This nanobody covers a surface of the 2'-5' RNA ligase from Acutalibacter where aromatic and polar side chains on β-strands lie among loops rich in charged residues.

Target sequence: MEKFFCVLGIYDGATQHRLEEYQRAILDQGFAGRQTMGIPFHVTLGTFGLERREELLEKLRGLCMEPVEVFFNHMGMFEGQRVLFLAPDVSRELLDLKEHFSDEKGWTAHTTMLIDERDRVLRAGEILGERFRRFSGRITGAALYEFFPSKKLGERNLEWRGAEHDN

Starting nanobody: QVQLAESGGGLVQPGGSLRLSCSASGGFFFFQAYGWYRQAPGKQRELVASILNTSSGDTNYADSVKGRFTISRDNVEKRVYLEMNNLKPEDTAVYYCNAVLEDVKYWGQGTQVTVSS

All structures and outcomes described here are computed predictions, and none is measured. Numbering runs sequentially along each chain, with no antibody scheme. Each variant is made from, and compared with, the best design so far, called the incumbent. Residues belong to the nanobody unless marked as the target's.

## Variant 1: Asn53 and Tyr106

Changing asparagine 53 to arginine in CDR2 and tyrosine 106 to alanine in CDR3 gives a large predicted loss. Originally, Asn53 only grazes target Glu104, and Tyr106 only grazes target Arg34 and Glu117. The variant cannot be placed reliably on the target, and such faint contacts do not explain why.

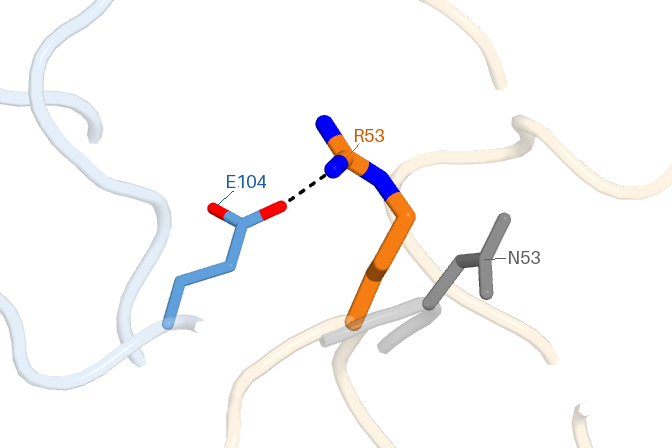
Asparagine 53 to arginine beside target Glu104, with the old side chain gray, the new one orange and the target blue. Dashes in these pictures mark polar contacts in a single prediction; the text goes by what most predictions agree on, which may be fewer bonds.

## Variant 2: Phe30 and Val104

With phenylalanine 30 to proline in CDR1 and valine 104 to methionine in CDR3, predicted affinity is about the same. Proline rests against target Phe78 as the aromatic ring did. Methionine keeps the contact with target Arg34 and also reaches target Ile115. The starting design remains the incumbent.

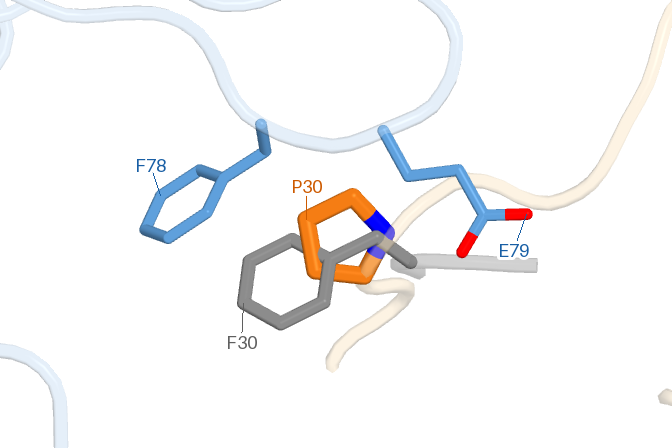
Phenylalanine 30 to proline, with target Phe78 and Glu79.

## Variant 3: Ser55 and Lys105

Predicted affinity rises with serine 55 to lysine in CDR2 and lysine 105 to proline in CDR3. Lys55 keeps the backbone hydrogen bond to target Glu104 but gives up serine's other bonds to target Glu104 and Lys105. At position 105, a lysine that hardly meets target Glu2 becomes a proline lying against target Phe148.

Proline's nonpolar ring suits an aromatic neighbor and may stiffen the loop, though neither change can be credited separately. Both are carried forward.

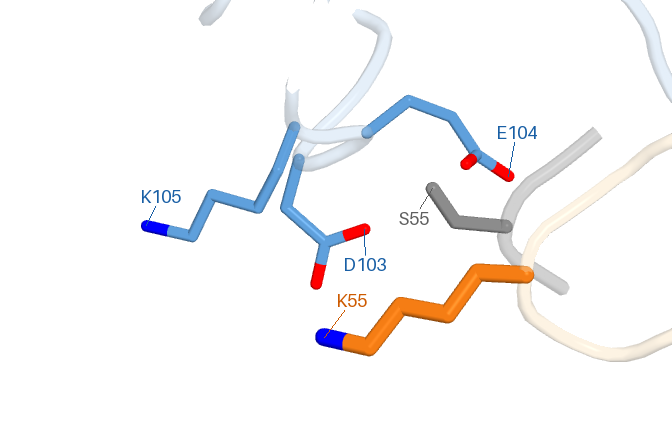
Serine 55 to lysine, with target Asp103, Glu104 and Lys105.

## Variant 4: Lys55 and Asp103

The pairing of lysine 55 to glycine with aspartate 103 to phenylalanine, in CDR3, scores below the new incumbent. Gly55 loses the backbone bond to target Glu104. Asp103 had nestled against the target's stretch from Phe147 to Ser150, hydrogen bonding to that serine's side chain and backbone. Phenylalanine forfeits those bonds while reaching target Phe4, Cys6 and His42.

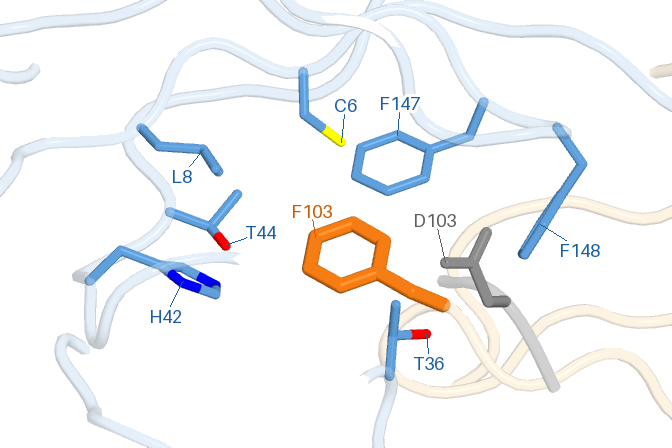
Aspartate 103 to phenylalanine, with target residues including Cys6, His42, Phe147 and Phe148.

## Variant 5: Leu101 and Asp103

Leucine 101 to aspartate with aspartate 103 to phenylalanine, both in CDR3, is computed to be strongly unfavorable. Position 101 trades nonpolar contact with target Ile115 for a salt bridge to target Arg82. Phe103 meets target Phe4, Cys6 and Phe147, again without the bonds to target Ser150, and Glu102 loses a hydrogen bond to target Thr36. A new salt bridge evidently does not guarantee a better design.

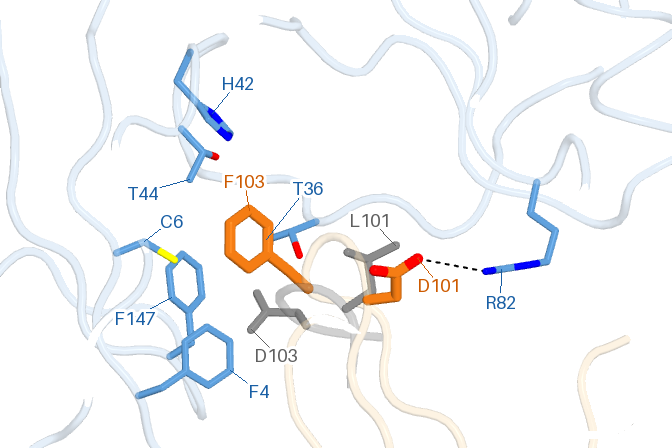
Leucine 101 to aspartate and aspartate 103 to phenylalanine, with target residues including Phe4, Arg82 and Phe147.

## Variant 6: Asp103

On its own, aspartate 103 to phenylalanine lowers predicted affinity. The ring finds nonpolar company in target Phe4, Cys6 and Phe147, but the bonds to target Ser150 disappear, as does that from Glu102 to target Thr36. With the change isolated, the likely lesson is that this polar network is worth more than added hydrophobic contact.

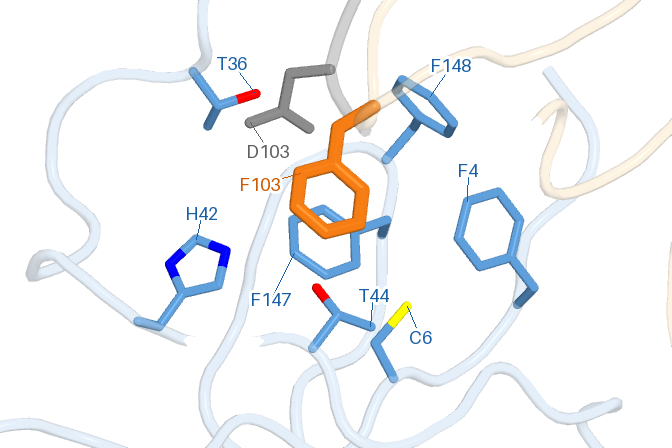
Aspartate 103 to phenylalanine, with target residues including Phe4, Cys6, Thr36 and Phe147.

## Variant 7: Phe28 and Leu52

Predicted affinity falls steeply with phenylalanine 28 to tryptophan in CDR1 and leucine 52 to phenylalanine in CDR2. Phe28 had leaned on target Arg82 and Val83, whereas tryptophan finds no lasting partner. Position 52 keeps target Phe48 but shifts from target Phe4 toward Thr47 and Gly49. The nanobody's Gln32 and Ala33 also leave target Phe4, suggesting that the added bulk disturbs the fit there.

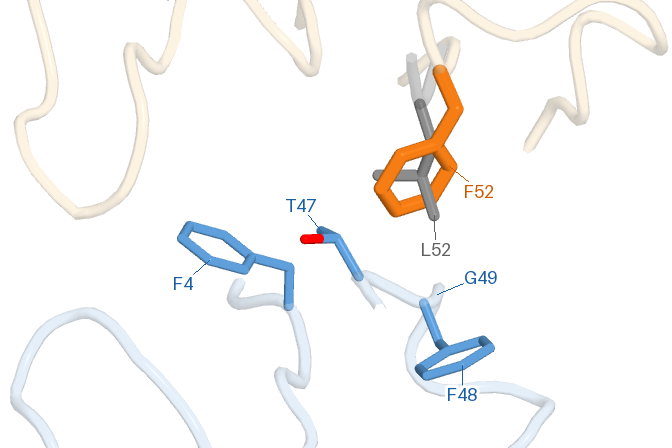
Leucine 52 to phenylalanine, with target Phe4, Thr47, Phe48 and Gly49.

## Variant 8: Lys55

Taken alone, lysine 55 to glycine scores far below the incumbent, and no dependable complex emerges. Lysine's bond to target Glu104 uses the backbone, which glycine also has, so extra loop flexibility may be the cause. The contacts do not explain why the predicted loss is milder when Phe103 accompanies it in variant 4.

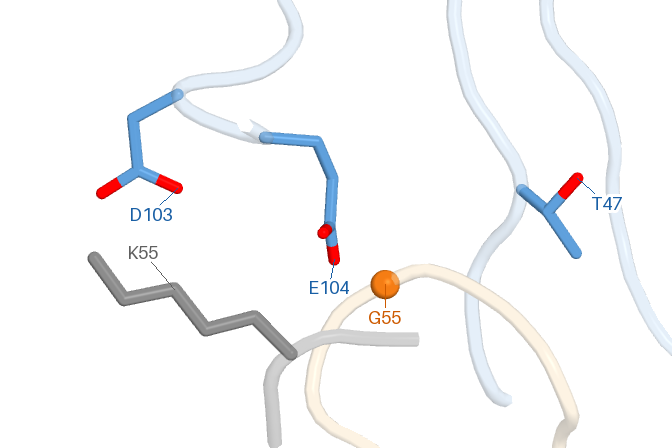
Lysine 55 to glycine, overlaid on the incumbent's pose, with target Thr47, Asp103 and Glu104.

## Variant 9: Phe30

Changing phenylalanine 30 to glycine brings a predicted loss. With no side chain, the position lets go of target Phe78, and neighboring Phe29 takes up that contact. In CDR3, Glu102 loses its bond to target Thr36 and its contact with target Phe147, so the effect seems to spread beyond CDR1.

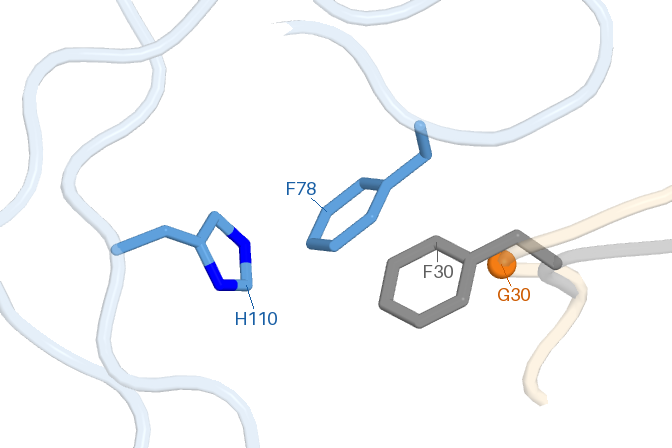
Phenylalanine 30 to glycine, with target Phe78 and His110.

## Variant 10: Phe28 and Glu102

Predicted affinity is much lower for phenylalanine 28 to aspartate combined with glutamate 102 to isoleucine in CDR3. In the incumbent, Phe28 touches target Arg82 and Val83, while Glu102 hydrogen bonds to target Thr36 and His42. Isoleucine's side chain cannot make such bonds, but the variant's placement is too uncertain to show new contacts, and either change could be responsible.

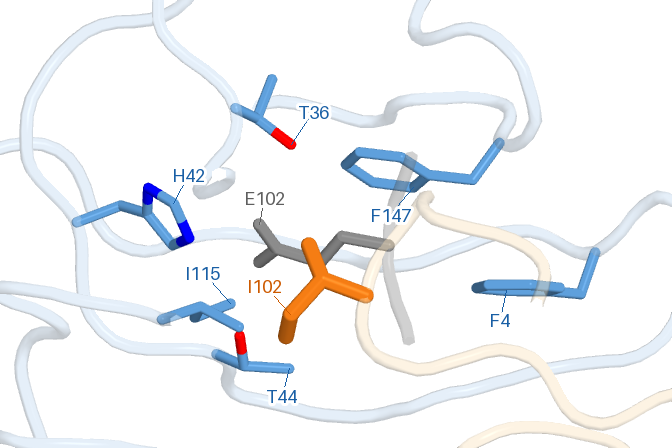
Glutamate 102 to isoleucine, overlaid on the incumbent's pose, with target residues including Thr36, His42 and Phe147.

## Variant 11: Phe28 and Asn98

Phenylalanine 28 to isoleucine with asparagine 98 to phenylalanine, in CDR3, scores roughly level with the incumbent, which stays. Ile28 leaves target Arg82 and Val83 and merely brushes target Glu79. Phe98 settles against target Glu2, whereas asparagine scarcely reached target Met1, and Gln32 gains a hydrogen bond to target Thr47. Gains and losses may simply cancel.

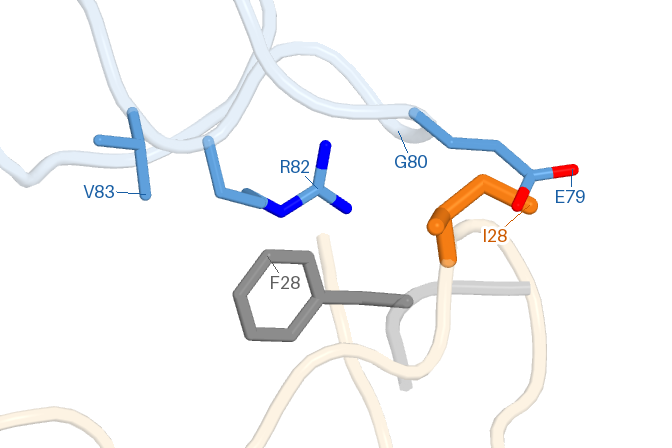
Phenylalanine 28 to isoleucine, with target Glu79, Gly80, Arg82 and Val83.

## Variant 12: Phe28 and Glu102

Combining phenylalanine 28 to leucine with glutamate 102 to phenylalanine is computed to be unfavorable. Leu28 holds no stable contact. Phe102 fits against target Cys6, Thr36 and Phe147 but lacks glutamate's hydrogen bonds to target Thr36 and His42. This resembles the exchange of polar bonds for bulk at position 103, although Leu28 may share the blame.

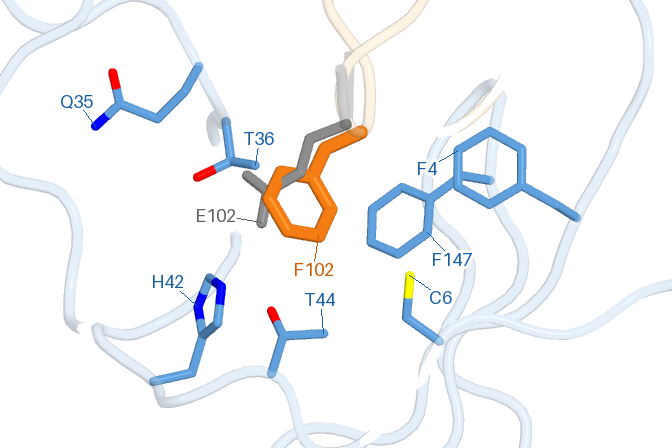
Glutamate 102 to phenylalanine, with target residues including Cys6, Thr36, His42 and Phe147.

## Variant 13: Phe30

With phenylalanine 30 to threonine, predicted affinity falls. Threonine still touches target Phe78, but Gln1 loses target Glu117 and Ala33 loses target Phe4. Since proline is tolerated in variant 2, albeit beside a second change, a nonpolar ring may serve here better than a small polar side chain or none.

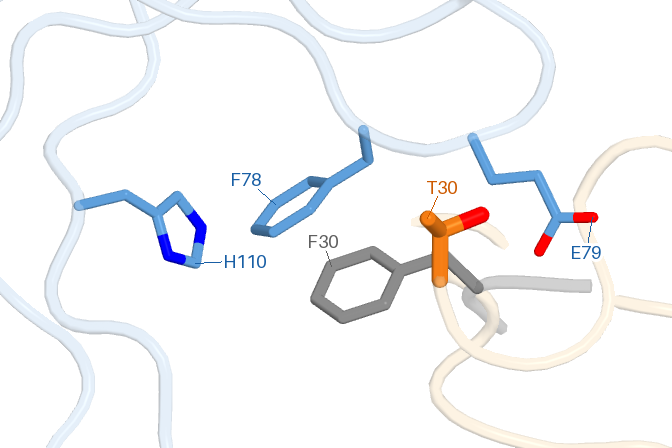
Phenylalanine 30 to threonine, with target Phe78, Glu79 and His110.

## Variant 14: Val100 and Leu101

Valine 100 to alanine and leucine 101 to aspartate, both in CDR3, yield a predicted gain. The smaller Ala100 largely withdraws from target Phe4, and Asp101 again swaps target Ile115 for a salt bridge to target Arg82. Phe31 now also meets that arginine, Gln32 bonds to target Thr47, and Val104 reaches target Gln35.

Unlike variant 5, this one retains Asp103 and shrinks position 100, so the value of the charge pair probably depends on its neighbors. Both changes join the incumbent.

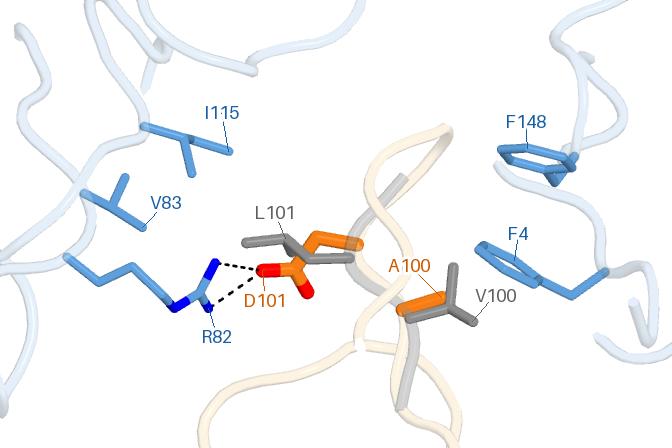
Valine 100 to alanine and leucine 101 to aspartate, with target residues including Phe4, Arg82 and Ile115.

## Variant 15: Ala33

Predicted affinity is higher with alanine 33 to isoleucine in CDR1. Alanine touched only target Phe4, and the longer, branched side chain keeps that contact while extending to target Glu2. Fuller packing beside the aromatic ring apparently outweighs losing Gln32's bond to target Thr47 and Leu52's contact with target Phe4. The change is kept.

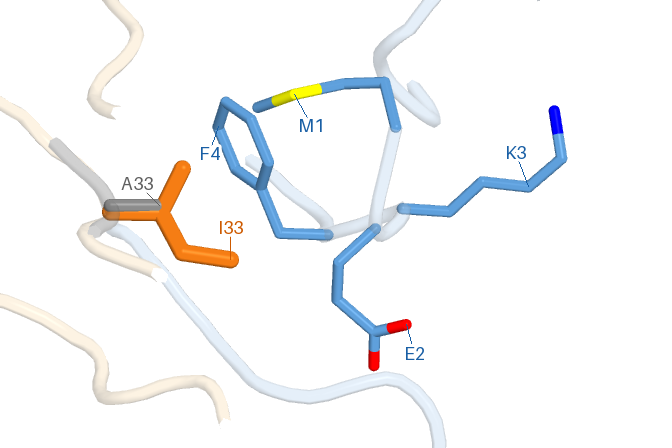
Alanine 33 to isoleucine, with target Met1, Glu2, Lys3 and Phe4.

## What this target wants

The best design is variant 15, which carries Ile33, Lys55, Ala100, Asp101 and Pro105. Its predicted affinity is far higher than the starting nanobody's, and its interface is modelled with confidence.

Final nanobody: QVQLAESGGGLVQPGGSLRLSCSASGGFFFFQIYGWYRQAPGKQRELVASILNTKSGDTNYADSVKGRFTISRDNVEKRVYLEMNNLKPEDTAVYYCNAADEDVPYWGQGTQVTVSS

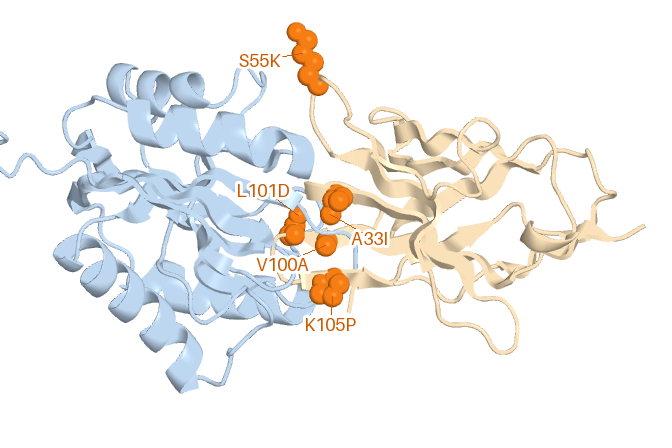
The whole final complex, with the target pale blue, the nanobody pale orange and side chains that differ from the start as orange spheres.

The predictions favor an acidic center in CDR3: Asp101 pairing with target Arg82, Glu102 bonding to target Thr36 and His42, and Asp103 bonding to target Ser150. The evidence is most direct for Asp103, while Asp101 is favored only as tested with the small Ala100.

Around that center they favor nonpolar packing, with Ile33 against target Phe4 and Pro105, which arrives together with Lys55, against target Phe148. Aromatic Phe28 and Phe31 flank target Arg82, a ring appears preferable at position 30, and position 55 holds target Glu104 through its backbone.

They discourage glycine at 55, glycine or threonine at 30, and phenylalanine at 103. Less certainly, because the changes come in pairs, they also disfavor larger aromatics at 28 and 52, and hydrophobic side chains in place of the hydrogen-bonding Glu102.